User: The target is a bacterial enzyme, 2-hydroxychromene-2-carboxylate isomerase, and I have a 76-residue minibinder for it.

Target: MSPAPIEFWFDLTSPYAYFAGLEVDALAARHGRTVHWKPFLLGVIFKTTGSSPLTAQPLKGDYARRDWVRLARLAGVPFTLRDDFPLRTQVPARMVLAVEAEAGIVTAGKVAKRLLDALFGEGADIANAEIAAALASGMGFDRSSLIAASGDLHWREALQRRCAEAVERGICGSPWIVIGDEPFWGADRLEMAERWLTTGGW

Starting binder: SLMPLKELIEALQHALETGDMDAIRVLYTRAALLYGGNDEYDFEDWDPKEFPTDEEWIEKGRAMLARLRARYRAQQ

Where does it sit?

Expert: It spans two helical stretches of the target, around Val44 to Thr48 and Gln160 to Glu168, and reaches the loop carrying Arg88. All structures and binding effects here are computed from modelled interfaces, not measured. Each candidate is compared with the baseline, the best design so far. Edited residues are the binder's, and the partners they touch are the target's.

User: Val26 rests against Val167, and Glu44 forms a salt bridge with Arg88. How does Val26Ile/Glu44Asp change predicted affinity?

Expert: It is expected to lower it sharply. Ile26 lies against Thr48 instead, while Asp44 pairs with Arg94 and Arg156. Losing the nonpolar Val167 contact may be costly, but the two edits can't be separated.

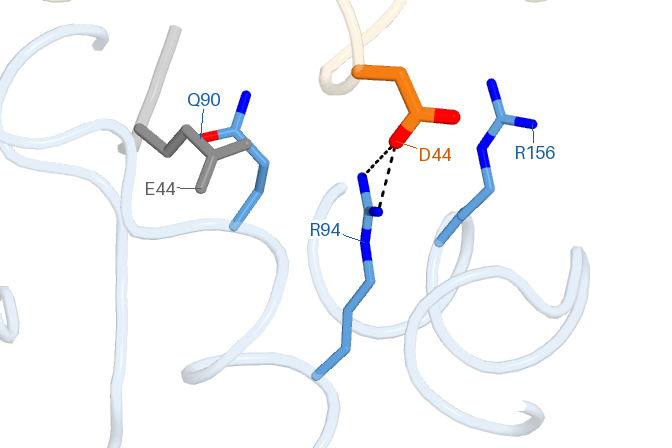
Glu44Asp near target Gln90, Arg94 and Arg156, with the old binder overlaid on the new pose; old side chains are gray, new ones orange and target residues blue. Only one of the repeated predictions is pictured each time, with dashes for its possible hydrogen bonds; some don't hold up in repeat predictions, and the text doesn't count them.

User: Arg25 touches Thr48, and Arg30 lies against Val167 and Glu168, forming a salt bridge with the latter. How does Arg25Lys/Arg30Ile alter recognition?

Expert: Predicted recognition improves, and this candidate becomes the baseline. Lys25 only grazes Thr48, while Ile30 keeps both partners without the salt bridge. A branched hydrocarbon may suit Val167 better than arginine does, though either edit could be responsible.

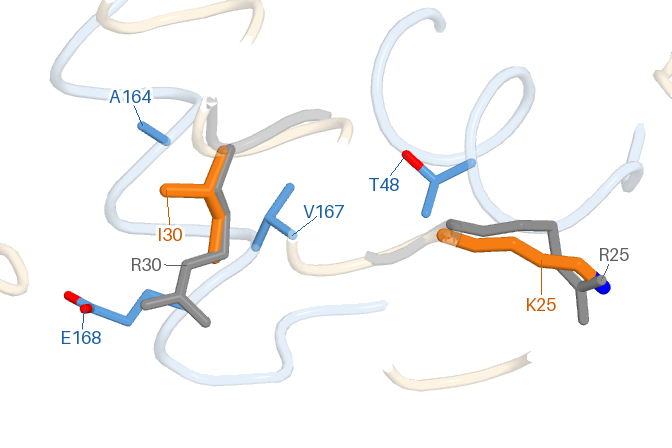
Arg25Lys and Arg30Ile with target Thr48, Val167 and Glu168.

User: Val26 meets Val167, and Phe51 covers Thr48, Thr49 and Gly50. Is Val26Trp/Phe51His expected to keep, gain or lose binding?

Expert: It is predicted to lose a great deal. Trp26 touches Val167 and Glu168 and hydrogen-bonds to the Val167 backbone, but His51 retains only Gly50, and the binder's Leu33 no longer presses on Gln160. The bulky indole may disturb how the binder's second helix sits.

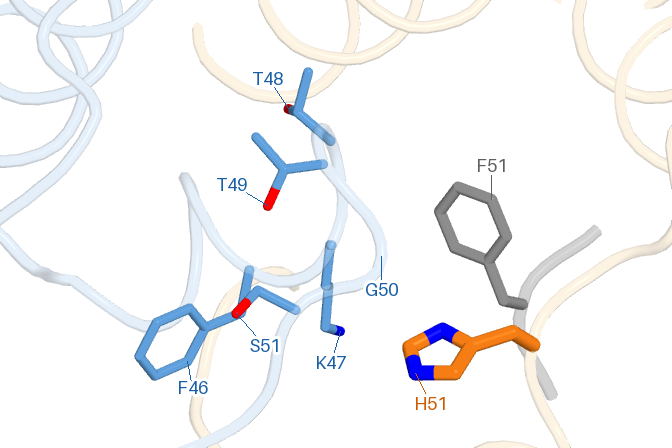
Phe51His beside target Thr48, Thr49 and Gly50.

User: Leu2 contacts Arg161, Ala164 and Glu165, while Glu40 has no stable partner. Is predicted binding preserved in Leu2Met/Glu40Lys?

Expert: No, it's predicted to fall. Met2 keeps the same partners, and Lys40 pairs with Glu157 and touches Gln160. However, the binder shifts, losing Leu33's backbone hydrogen bond to Gln160 and Phe51's hold on both threonines, which may outweigh the new salt bridge.

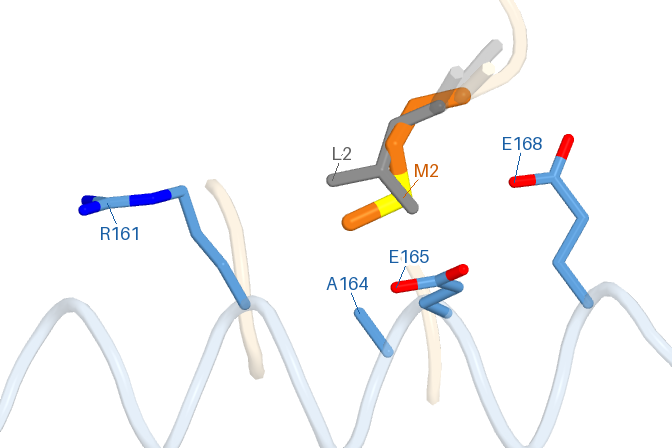
Leu2Met with target Arg161, Ala164 and Glu165.

User: Leu2 has those same partners, and Phe43 touches Val44. Is Leu2Glu/Phe43Leu worth synthesizing, judging by predicted affinity?

Expert: No, it is predicted to bind more weakly. Leu43 reaches Leu41 and Val44, but Glu2 only skims Arg161 and Glu168, and the binder's Val26 leaves Val167. A carboxylate is plausibly a poor substitute for leucine over Ala164.

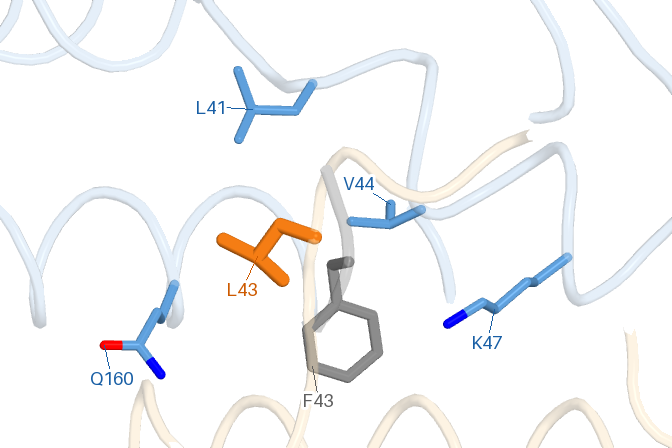
Phe43Leu near target Leu41 and Val44.

User: Thr29 hydrogen-bonds to Thr48 and touches Val167, while Trp57 brushes Lys47 and Thr48. What does Thr29Ile/Trp57Phe do to computed affinity?

Expert: It is expected to lower it. Ile29 still touches Thr48, and Phe57 just grazes Lys47. Isoleucine has no hydroxyl for the hydrogen bond, which may contribute, as may the binder's Phe51 slipping off both threonines.

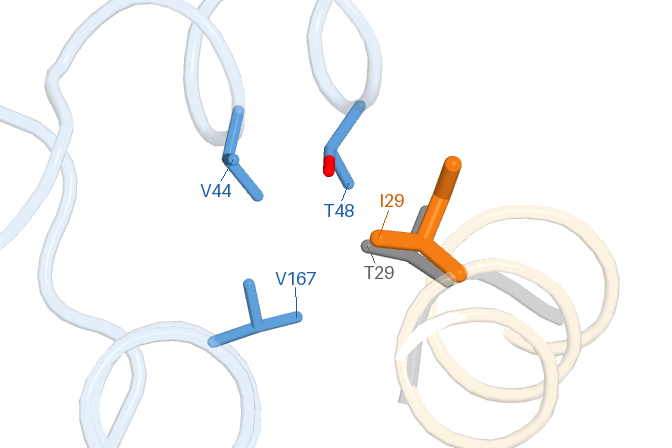
Thr29Ile with target Val44, Thr48 and Val167.

User: Leu33 nestles among Val44, Gln160, Cys163 and Ala164. It and Glu44 make backbone hydrogen bonds to Gln160 and Arg88, respectively. How does Leu33Asn/Glu44Gly alter recognition?

Expert: Recognition worsens in the prediction. Asn33 keeps only Gln160 and Ala164, without the hydrogen bond, and Gly44 hardly reaches Arg88. A short polar amide seems ill suited to this largely nonpolar patch, and glycine may loosen the binder's loop.

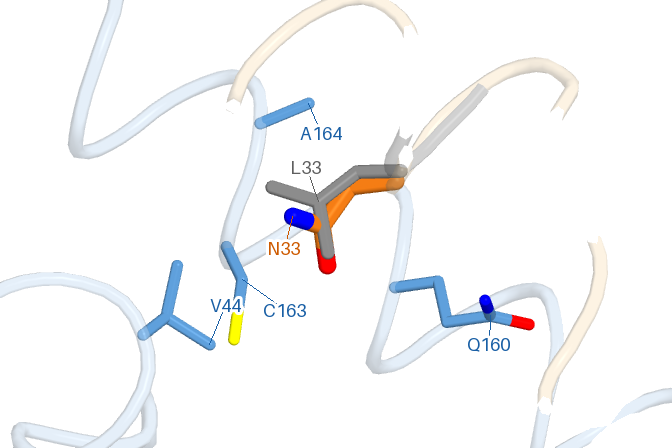
Leu33Asn with target Val44, Gln160, Cys163 and Ala164.

User: Asn38 lightly touches Leu153, Arg156 and Gln160. With Leu33 in that same patch, is Leu33Asn/Asn38Leu expected to keep, gain or lose binding?

Expert: It is predicted to lose binding. Leu38 settles against Leu153 and Glu157, but Asn33 again gives up Val44, Cys163 and the hydrogen bond. Two losses sharing Leu33Asn cast suspicion on that edit.

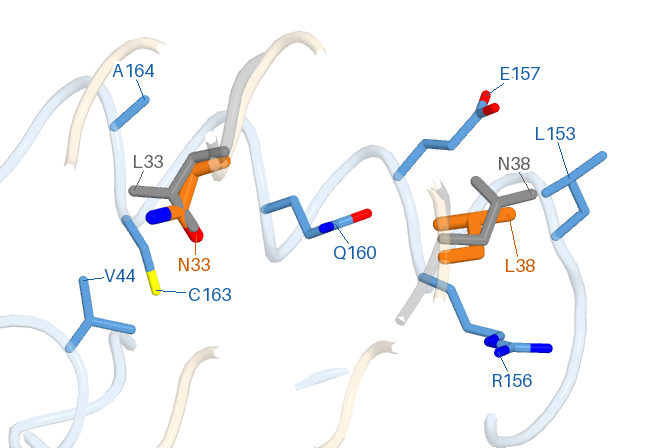
Leu33Asn and Asn38Leu with target Val44, Leu153, Glu157, Gln160 and Ala164.

User: Tyr41 grazes Gln90, and Phe43 touches Val44. Is modelled binding preserved in Tyr41Phe/Phe43Leu?

Expert: Yes, it's predicted to be essentially preserved, and the baseline stays. Phe41 takes over Val44, while Leu43 moves to Leu42, Gly43, Phe46, Pro53 and Pro86. The loop seems able to rearrange its nonpolar groups. This also hints that Leu2Glu drove the earlier loss involving Phe43Leu.

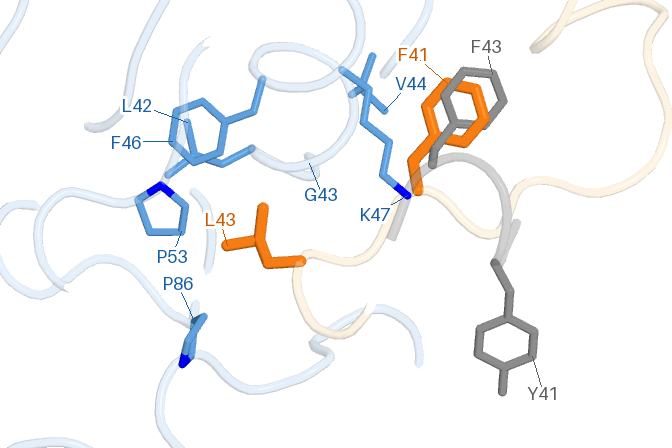
Tyr41Phe and Phe43Leu near target Val44, Phe46 and Pro86, with the old binder overlaid on the new pose.

User: Glu40 has no lasting contact, and Phe51 spans Thr48 to Gly50. Is Glu40Asp/Phe51His worth making?

Expert: No, its predicted binding is weaker. Asp40 finds no partner either, and His51 again touches only Gly50. The smaller, more polar ring may cover this surface less well.

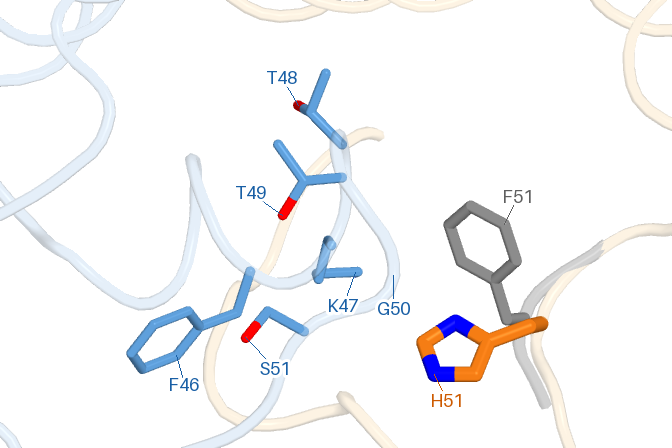
Phe51His alongside target Thr48, Thr49 and Gly50.

User: Val26 sits on Val167, and Glu44 has its backbone hydrogen bond to Arg88. How does Val26Ser/Glu44Met change predicted affinity?

Expert: It is expected to lower it. Ser26 scarcely meets Thr48 or Val167, and Met44 leans on Arg88 without the hydrogen bond. The binder's Leu33 also leaves Val44. Serine may be too small and polar to cover Val167.

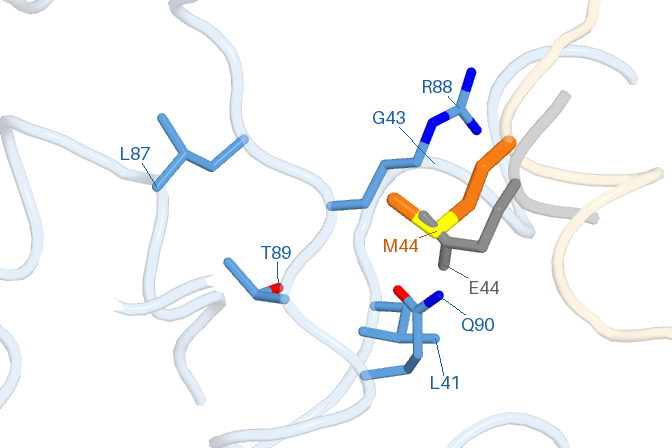
Glu44Met near target Arg88 and Gln90.

User: Glu44 makes that same bond, and Asp45 brushes Arg88. How does Glu44Asp/Asp45Thr alter recognition?

Expert: Predicted recognition improves, so this becomes the baseline. Asp44 hydrogen-bonds to Gln90 and forms a salt bridge with Arg94, while Thr45 stays marginal. The binder shifts: its Glu40 pairs with Lys47, and its Tyr41 and Phe43 make backbone hydrogen bonds to Gln160 and Gln90. These gains seem to outweigh Leu33 losing Val44 and its hydrogen bond. Glu44Asp fared badly alongside Val26Ile, so its value may depend on the surrounding residues.

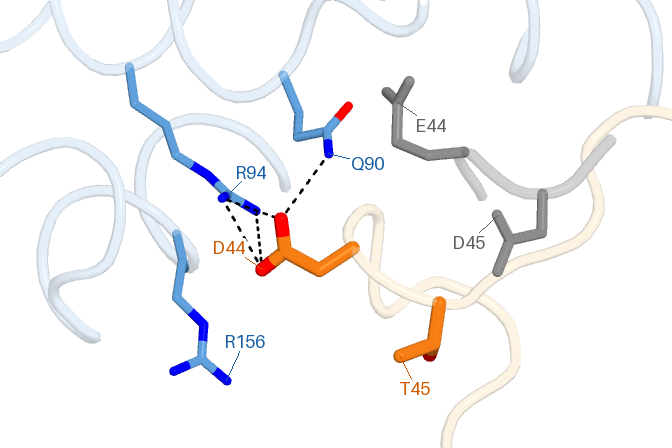
Glu44Asp and Asp45Thr near target Gln90, Arg94 and Arg156, with the old binder overlaid on the new pose.

User: Phe43 now lies among Leu41, Val44, Gln90, Leu159, Gln160 and Cys163, while Gly61 has no steady partner. Is Phe43Ile/Gly61Ser expected to keep, gain or lose binding?

Expert: It is predicted to lose heavily. Ile43 retains only Leu41 and Gln160, its backbone bond switches from Gln90 to Arg88, and Ser61 stays clear of the target. Leucine was tolerated at 43 in the earlier pose, but this pocket may need the larger ring.

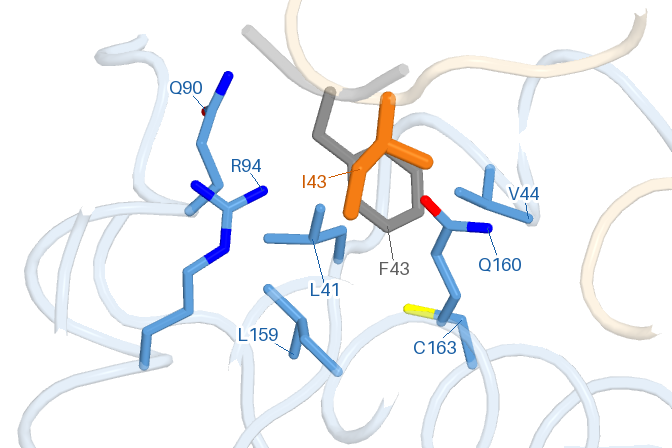
Phe43Ile with target Leu41, Val44, Gln90, Leu159, Gln160 and Cys163.

User: Pro48 skims Gly43, Lys47 and Arg88, and Trp57 rests on Thr48. Is computed binding preserved in Pro48Asn/Trp57Val?

Expert: No, a large drop is predicted. Asn48 hydrogen-bonds to the backbone of Gly50 and Ser51, but Val57 loses contact. The binder shifts, breaking its Val26 contact with Val167 and its Glu40 salt bridge with Lys47. Proline's rigidity and tryptophan's bulk may both help position the loop.

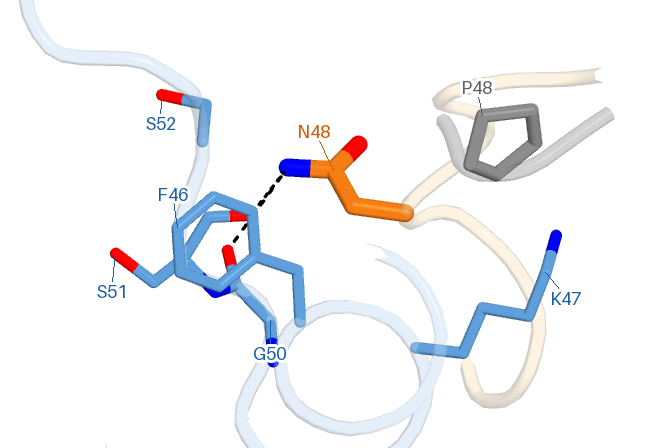
Pro48Asn near target Gly50 and Ser51, with the old binder overlaid on the new pose.

User: Leu34 touches Arg161 and Ala164, and Phe51 now leans on Lys47. Is Leu34Thr/Phe51Gln worth synthesizing if my goal is higher predicted affinity?

Expert: Probably not; predicted binding looks unchanged, and the baseline stays. Thr34 only brushes Ala164, while Gln51 touches Gly50 and hydrogen-bonds to the backbone of Phe46 and Ser51. Those bonds may offset the lost packing, so position 51 need not be aromatic.

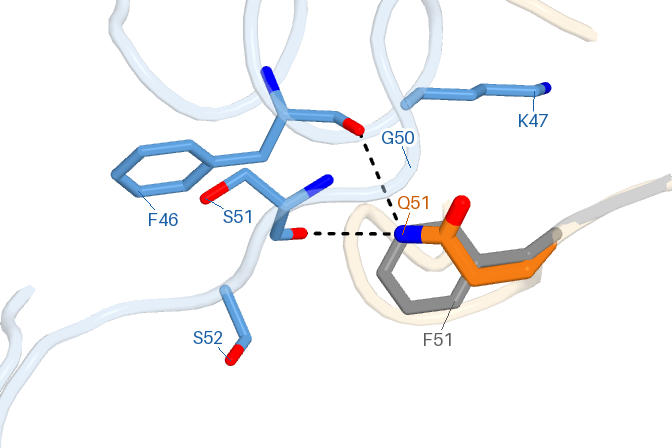
Phe51Gln with target Phe46, Gly50 and Ser51.

User: Ile30 contacts Val167 and Glu168, and Leu33 contacts Gln160, Cys163 and Ala164. How does Ile30Met/Leu33Met change modelled affinity?

Expert: It is expected to lower it greatly. Met30 keeps its partners, Met33 trades Gln160 for Val44, and the binder's Glu40 loses Lys47. These modest changes don't fully explain the drop, though flexible methionines may fit less snugly than branched side chains.

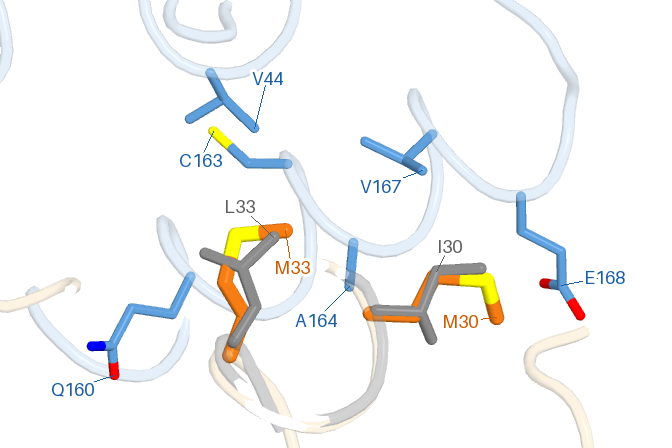
Ile30Met and Leu33Met with target Val44, Cys163, Ala164, Val167 and Glu168.

User: Leu34 lies against Arg161 and Ala164, and Pro48 has only its glancing contacts. How does Leu34Glu/Pro48Arg alter recognition?

Expert: Predicted recognition worsens markedly. Glu34 just grazes Ala164 and forms no salt bridge with Arg161, and Arg48 has no stable partner. The binder's Val26 and Trp57 also lose their contacts. Since threonine was tolerated at 34, the added charge or the missing proline seems likelier to blame than lost leucine packing.

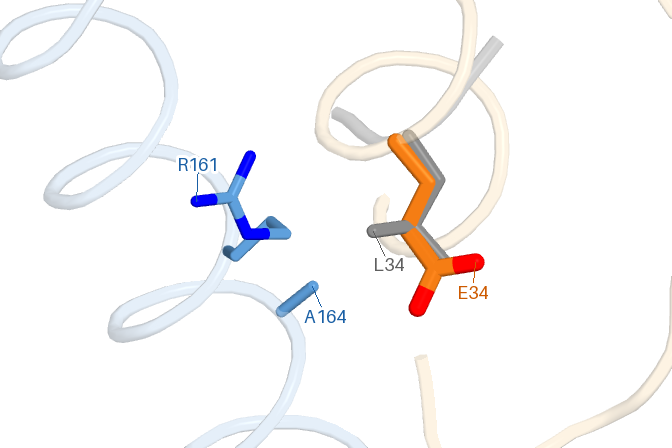
Leu34Glu beside target Arg161 and Ala164.

User: Trp46 covers Gly43 and Val44 and makes a backbone hydrogen bond to Arg88, while Glu55 has no steady contact. Is Trp46Tyr/Glu55Ala expected to keep, gain or lose binding?

Expert: It is predicted to lose substantially. Tyr46 keeps the Arg88 bond, hydrogen-bonds to the Gly43 backbone and touches Lys47, but leaves Val44. Ala55 has no partner. The binder's Val26 loses Val167, and its Lys60 approaches the like-charged Lys47. Reduced nonpolar coverage and charge repulsion could both contribute.

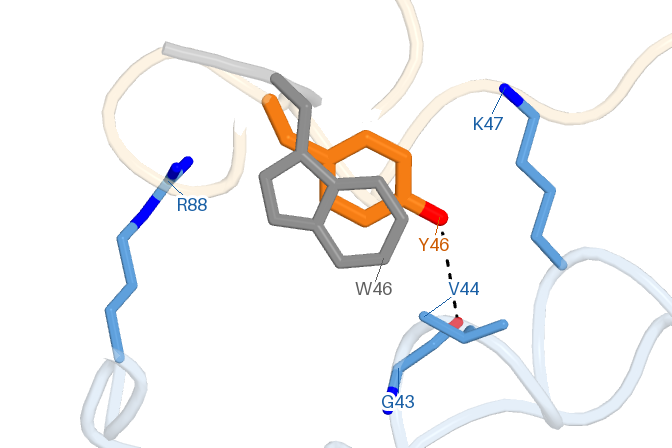
Trp46Tyr with target Gly43, Val44, Lys47 and Arg88.

User: Which design is best overall, and what does this target want?

Expert: The best carries Arg25Lys/Arg30Ile/Glu44Asp/Asp45Thr. It is predicted to bind far better than the start, with a confidently modelled interface.

Final binder: SLMPLKELIEALQHALETGDMDAIKVLYTIAALLYGGNDEYDFDTWDPKEFPTDEEWIEKGRAMLARLRARYRAQQ

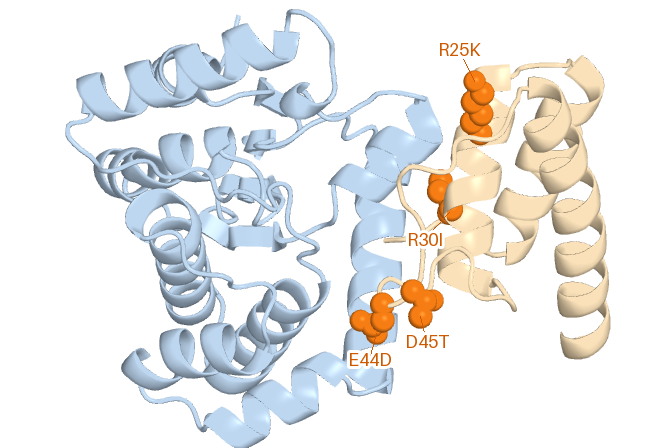
The final complex, with the target pale blue, the binder pale orange and side chains that differ from the start as orange spheres.

The predictions favor branched nonpolar side chains at binder positions 2, 26, 30 and 33, along the target helix from Gln160 to Glu168. They also favor binder Thr29 for its hydrogen bond to target Thr48. In the binder's loop, they favor Phe43 in the pocket by Leu41 and Leu159, Trp46 over Gly43 and Val44, and acids at 40 and 44 facing Lys47 and Arg94. Binder positions 34 and 51 look more forgiving, accepting threonine and glutamine together.

Because edits came in pairs, individual preferences remain inferences. The predictions argue against resizing the binder's Val26, putting asparagine at 33 or histidine at 51, shrinking Trp46 or Trp57, and replacing Pro48. A new salt bridge or hydrogen bond seldom appears to pay when it costs nonpolar contact elsewhere.